A lone tryptophan sat among the histidines, glutamates and small hydrophobic patch of a mostly helical site on our target, a DNA-binding protein from Deinococcus.

The target sequence, possibly a single domain of the protein, was: MSQSKADLSIPRAVQDNACEGLRLREEHGFGGTEVGEHMAEQLAAGGALSEEEVRHVAQYFPRHAHDNLGQTGEGGDKPSRGYIAWLLWGGDEGRAWSEKAVAALDGEE

The starting design, an 84-residue minibinder, was: LKEQFRKIAEKVIADPTRERLEELARLMEEIVKEEMAAGPSPAVEDKIKLTAMMKSGIEKYMSGEMSRKEIIKLAKLAKGVMLN

Folding the sequences together gives this model.
Amino acid sequence: MSQSKADLSIPRAVQDNACEGLRLREEHGFGGTEVGEHMAEQLAAGGALSEEEVRHVAQYFPRHAHDNLGQTGEGGDKPSRGYIAWLLWGGDEGRAWSEKAVAALDGEE
Amino acid sequence: LKEQFRKIAEKVIADPTRERLEELARLMEEIVKEEMAAGPSPAVEDKIKLTAMMKSGIEKYMSGEMSRKEIIKLAKLAKGVMLN
């Protein structure tokens, strides 16, 4: 059992989601912002985030849960801007991971 | 405030010393504080998140975990984002 901090290592599924988000953003030329792109680059590289960073990852998802996260954007069969942005921040697995990590950090404070 | 930020960002991009990086992060925090007082917006939220990434990046750079090229890339991103 760890005696110190929550494990902030980036799960493989989150790394994969970030990679997919970056690929889709490159392919389509939209989805997320430059800040989201940078976050995805960090996530895709693996390793761990700082406590402050993981708190900000967790904050992203509830604010954007109402976006169009579907497989289509306004133009039809393209992934939506919201879906790409969601992936840049780690996707569904990133939400689960970051919320669990934040809960652990708050419990240890 | 943004003029001071631009000047320090250019200095960091040229040579990212600890002093310059710390001043850059401080000015980013001041820009965020000032813009939050004017009201929330998606642009301010991006600036808040980028400020956290800069602070983390400075620590990684100081420890050798982040390369000179990587911290300069982050400083260039900060220059573009914070001034808009």

Every structure here was computed, and every effect came from a model's assessment of the predicted interface, with nothing measured.

The binder met the target with its third and fourth helices. A script chose the mutations, and each variant was ranked against its parent sequence, the best design up to that point.

The first variant had leucine in place of Asp46, isoleucine in place of Leu50 and asparagine in place of Met53. All three original residues, on helix 3, touched the target's Val35; the aspartate also hydrogen-bonded to its Thr33, and the methionine lay against its His38 and Met39. With these adopted, the target was predicted to be held far more weakly. No reliable complex emerged, perhaps because a hydrogen bond and hydrophobic packing were given up together.

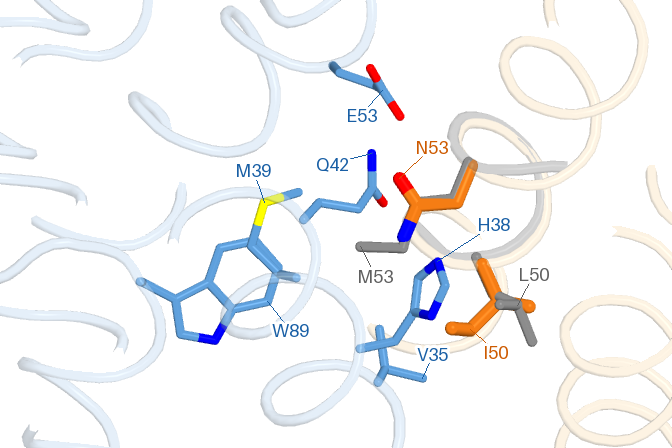
Asparagine in place of Met53 and isoleucine in place of Leu50, overlaid on the parent pose near target Val35, His38 and Met39, with old side chains gray, new ones orange and target residues blue. Throughout, dashed lines are the polar contacts of just the one model drawn; the text counts only contacts that most of the models share.

Next came tyrosine in place of Glu45, a helix 3 residue that grazed the target's Arg63. Following this mutation, modelled binding was much worse than for the parent sequence. The binder's placement became uncertain, which so faint an original contact did not explain.

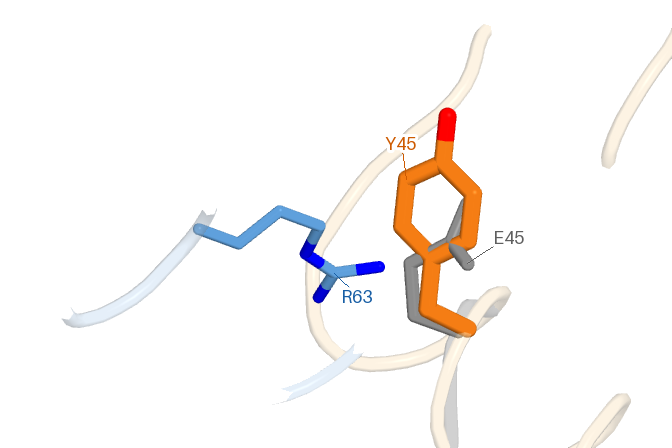
Tyrosine in place of Glu45, overlaid on the parent pose beside target Arg63.

The third variant put phenylalanine in place of Met53, against target Val35, His38 and Met39, and tryptophan in place of Leu77, which met target Glu34 and His38 from helix 4. Predicted engagement was severely impaired. The model found no convincing arrangement, suggesting that one or both rings were too bulky.

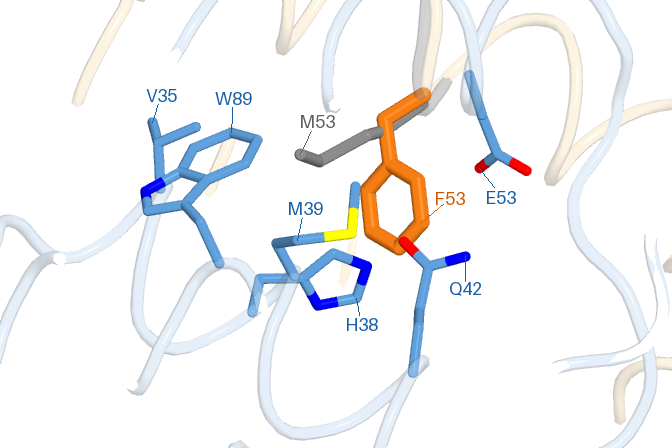
Phenylalanine in place of Met53, overlaid on the parent pose near target Val35, His38 and Met39.

Then came tyrosine in place of Ile48, which brushed target His56 from helix 3, and asparagine in place of Lys73, which formed a salt bridge to target Glu41 from helix 4. The pair made the design a far worse binder in the prediction. It had no dependable pose; losing the charge pair may have contributed, though neither mutation was tested alone.

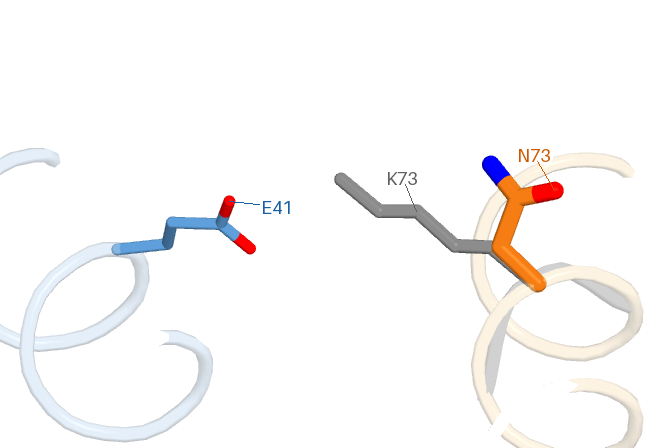
Asparagine in place of Lys73, overlaid on the parent pose beside target Glu41.

Tyrosine in place of Ile48 returned, with glutamine in place of Lys49 and lysine in place of Ser56. Lys49 had rested on the target's His56 and Trp89, near its like-charged Arg63, while Ser56 hydrogen-bonded to its Glu53. For this variant, computed binding strength shrank sharply. Without a trustworthy structure, the contacts could not say why.

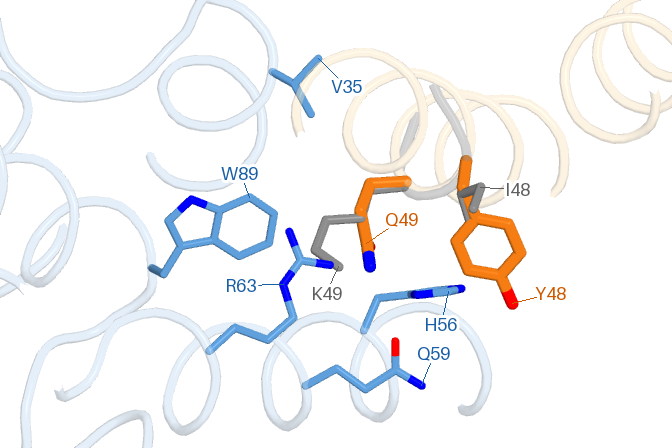
Glutamine in place of Lys49 and tyrosine in place of Ile48, overlaid on the parent pose near target His56, Arg63 and Trp89.

The sixth variant had arginine in place of Gly80, a helix 4 residue with no consistent target contact. This seemed to help predicted binding, and it became the parent sequence. The arginine formed a salt bridge with target Glu34, its long, positive side chain apparently reaching a charge that glycine could not.

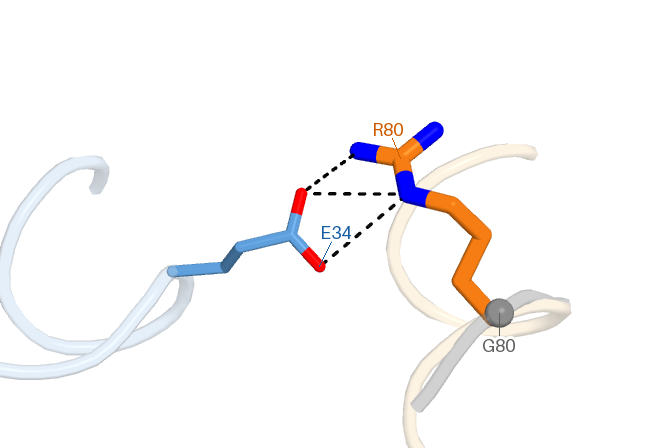
Arginine in place of Gly80, with target Glu34.

On that background came tyrosine in place of Glu45 and alanine in place of Lys49. The glutamate had skimmed target Arg63 and His64; the lysine had leaned on target His56 and Trp89 and hydrogen-bonded to that histidine's backbone. Once the binder took on both, its expected engagement was enhanced, and both were carried forward.

Tyr45 now lay against target Arg63 and Ala49 against target Trp89. The binder's Ile48 settled onto target His56, and its Met53 traded target Val35 for Glu53. Since the same tyrosine had fared badly alone, removing a long, positive neighbor may have let the helix seat differently, although Arg80 was also present this time.

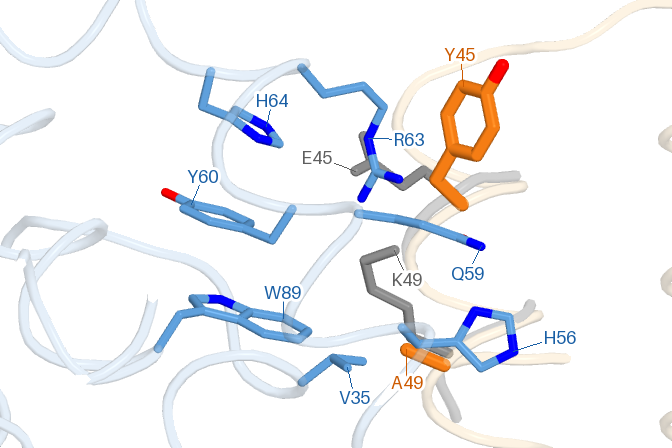
Alanine in place of Lys49 and tyrosine in place of Glu45, with target His56, Arg63 and Trp89.

Another variant put glutamate in place of each of Ala43, Tyr45 and Asp46. The alanine had no regular partner, the tyrosine touched target Arg63, and the aspartate met target Thr33 and Val35. With these adopted, the target was expected to be held more weakly. Yet Glu45 made a salt bridge to that arginine, Glu46 kept the aspartate's contacts, and Glu43 stayed free, so the contacts left the decline unexplained.

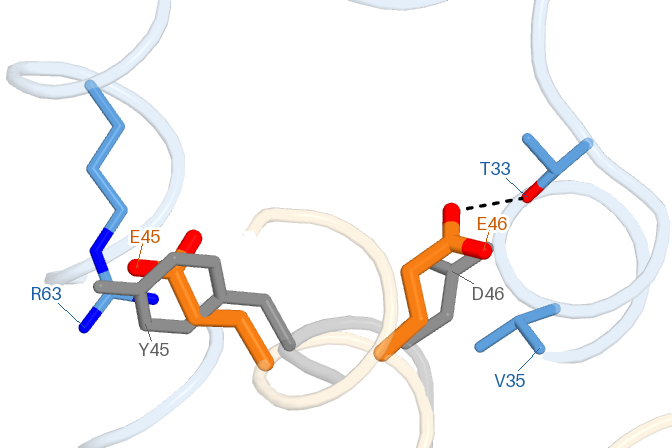
Glutamate in place of both Asp46 and Tyr45, with target Thr33, Val35 and Arg63.

Over on helix 1 came glutamate in place of Gln4, which had no lasting contact with the target. Afterward, the target was predicted to be bound about as well as by the parent sequence, which was retained. The glutamate found no partner either, presumably why it mattered little.

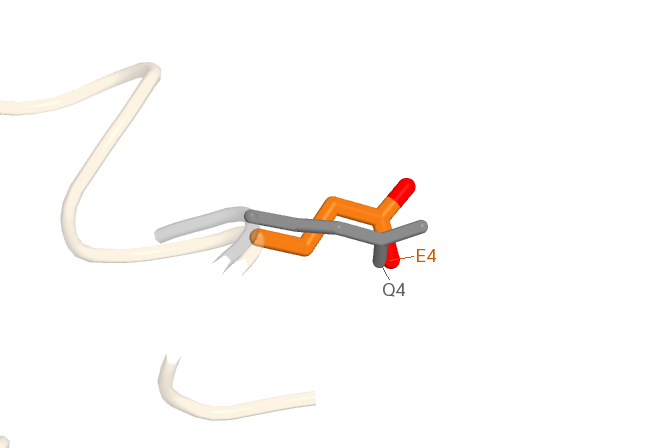
Glutamate in place of Gln4, with no target residue near enough to draw.

Helix 4 then received serine in place of Leu77, methionine in place of Arg80 and phenylalanine in place of Val81. On the target, the leucine had covered Glu34 and His38, the arginine paired with Glu34, and the valine touched Val35. Modelled engagement was greatly impaired. Ser77 hydrogen-bonded to target His38, which the binder's Lys73 now also touched, and Phe81 still met target Val35. These contacts probably could not repay the lost salt bridge and leucine packing.

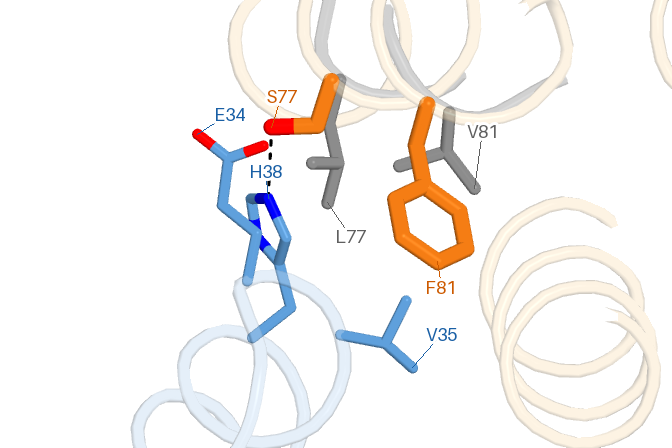
Serine in place of Leu77 and phenylalanine in place of Val81, with target Glu34, Val35 and His38.

Phenylalanine in place of Val81 was also tried with threonine in place of Lys60, which lightly touched target Gln42 and Ala48, and histidine in place of Lys73, the partner of target Glu41. Together they made computed binding far worse. Phe81 stayed on target Val35, Thr60 made no stable contact, and His73 only grazed target His38. The broken salt bridge was a plausible cause, though the phenylalanine's bulk remained a suspect.

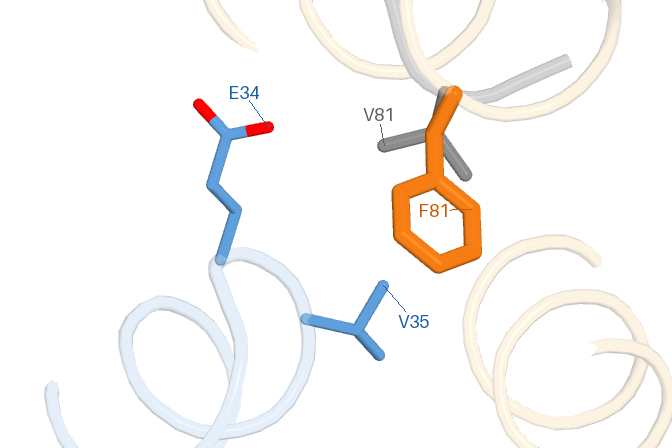
Phenylalanine in place of Val81, with target Glu34 and Val35.

The twelfth variant had leucine in place of Glu22 and isoleucine in place of Leu27, both on helix 2 and outside the interface, plus alanine in place of Ile48, which lay on target His56. Predicted binding strength grew, and all three entered the parent sequence. Ala48 scarcely reached that histidine, while the binder's Ala49 now packed against it. The smaller side chain may have allowed a closer fit, but the helix 2 mutations, still without target contacts, could have acted through the fold.

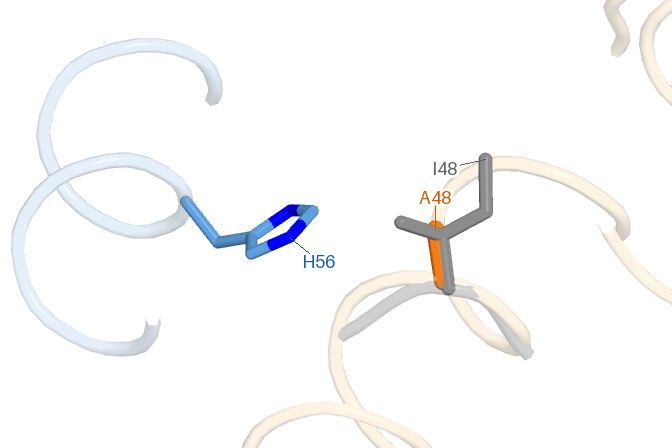
Alanine in place of Ile48, with target His56.

Next was leucine in place of Ala49, which nestled against target His56 and Trp89. This seemed to hurt modelled binding. The leucine kept both partners and added target Val35 and Met39, but the binder's Ser56 lost its hydrogen bond and packing with target Glu53, and its Met53 left target Gln42. The larger side chain probably wedged the helix away from those contacts.

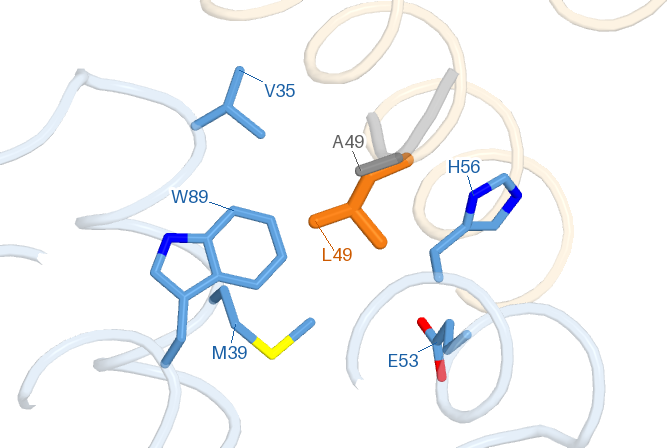
Leucine in place of Ala49, with target Val35, Met39, His56 and Trp89.

Then came isoleucine in place of Tyr45, glutamine in place of Ala48 and phenylalanine in place of Lys60. The originals had respectively rested on the target's Arg63, brushed its His56 and brushed its own Ala48. With these adopted, the predicted hold on the target was far weaker. Ile45 kept the arginine contact and Gln48 pressed on the histidine, but Ala49 lost target Trp89 and Met53 lost target Gln42. Renewed bulk at binder position 48 was one possible reason.

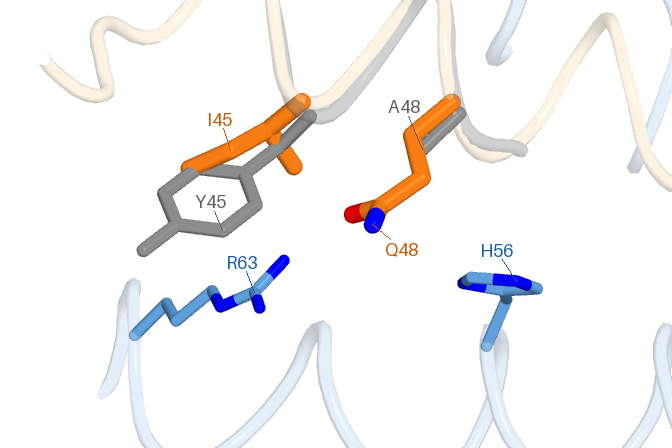
Isoleucine in place of Tyr45 and glutamine in place of Ala48, with target His56 and Arg63.

Another variant had proline in place of Met53, which sat among target His38, Met39, Gln42 and Glu53, and glutamate in place of Ser56, the hydrogen-bond partner of that Glu53. Following these mutations, computed binding was much worse than for the parent sequence. Pro53 kept only target His38 and Gln42, Glu56 shifted to target Ser50, and nearby binder residues lost packing on target Trp89, Val35 and Glu52. Proline may have distorted helix 3, and the acidic target surface may have repelled the glutamate.

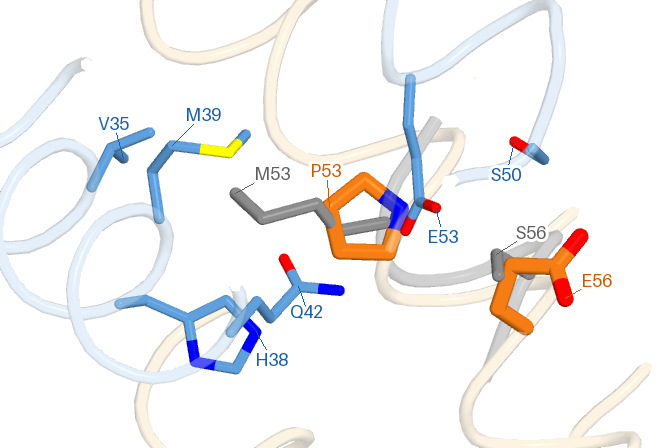
Proline in place of Met53 and glutamate in place of Ser56, with target His38, Gln42, Ser50 and Glu53.

The sixteenth variant put asparagine in place of Asp46, which met target Thr33 and Val35, and methionine in place of Ala52, which lay against target Glu52 and Glu53. Expected engagement was badly impaired. No pose could be trusted; crowding by methionine or a poorer hydrogen bond from neutral asparagine could have been responsible.

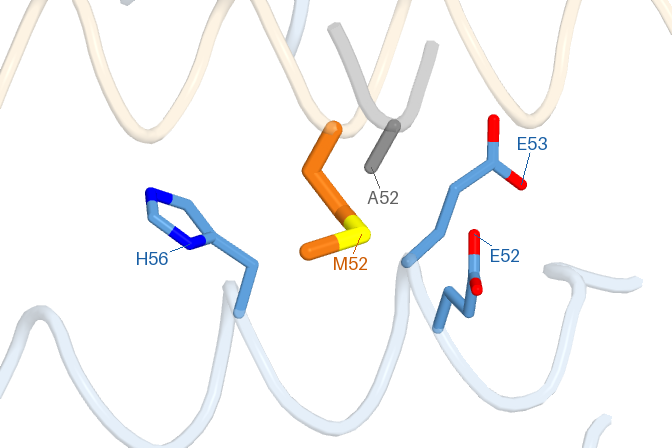
Methionine in place of Ala52, with target Glu52, Glu53 and His56.

The best design overall was therefore the twelfth variant, carrying Leu22, Ile27, Tyr45, Ala48, Ala49 and Arg80. It ranked far above the start, with a confidently predicted interface.

Its sequence was: LKEQFRKIAEKVIADPTRERLLELARIMEEIVKEEMAAGPSPAVYDKAALTAMMKSGIEKYMSGEMSRKEIIKLAKLAKRVMLN

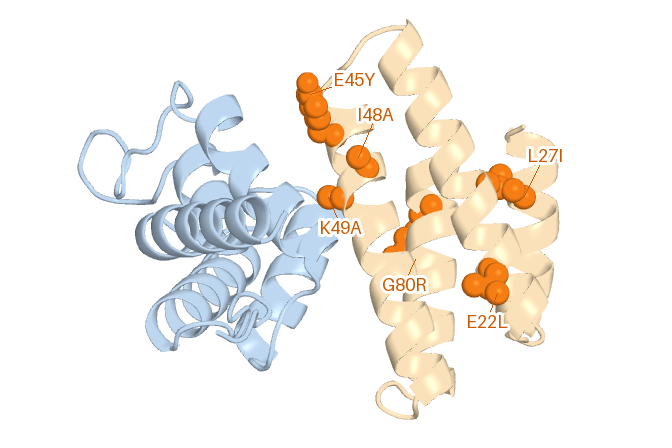
The whole final complex, with the target pale blue, the binder pale orange and side chains differing from the start as orange spheres.

So what did this target want? On binder helix 3, the predictions favored a small Ala49 against target His56 and Trp89, small neighbors at 48 and 52, and a flexible, hydrophobic Met53 beside target His38 and Met39. Asp46 and Ser56 supplied hydrogen bonds to target Thr33 and Glu53, while Tyr45 against target Arg63 was favored only in company with Ala49 and Arg80. The binder's aliphatic Leu50, Leu74, Leu77 and Val81 covered target Val35 and His38, and on helix 4, positive Lys73 and Arg80 answered target Glu41 and Glu34.

The predictions argued against leucine at binder position 49, despite its added contacts. Less certainly, because those mutations came in groups, they also disfavored bulk at 48 or 52, replacing Met53, charge at 56, and giving up either helix 4 salt bridge.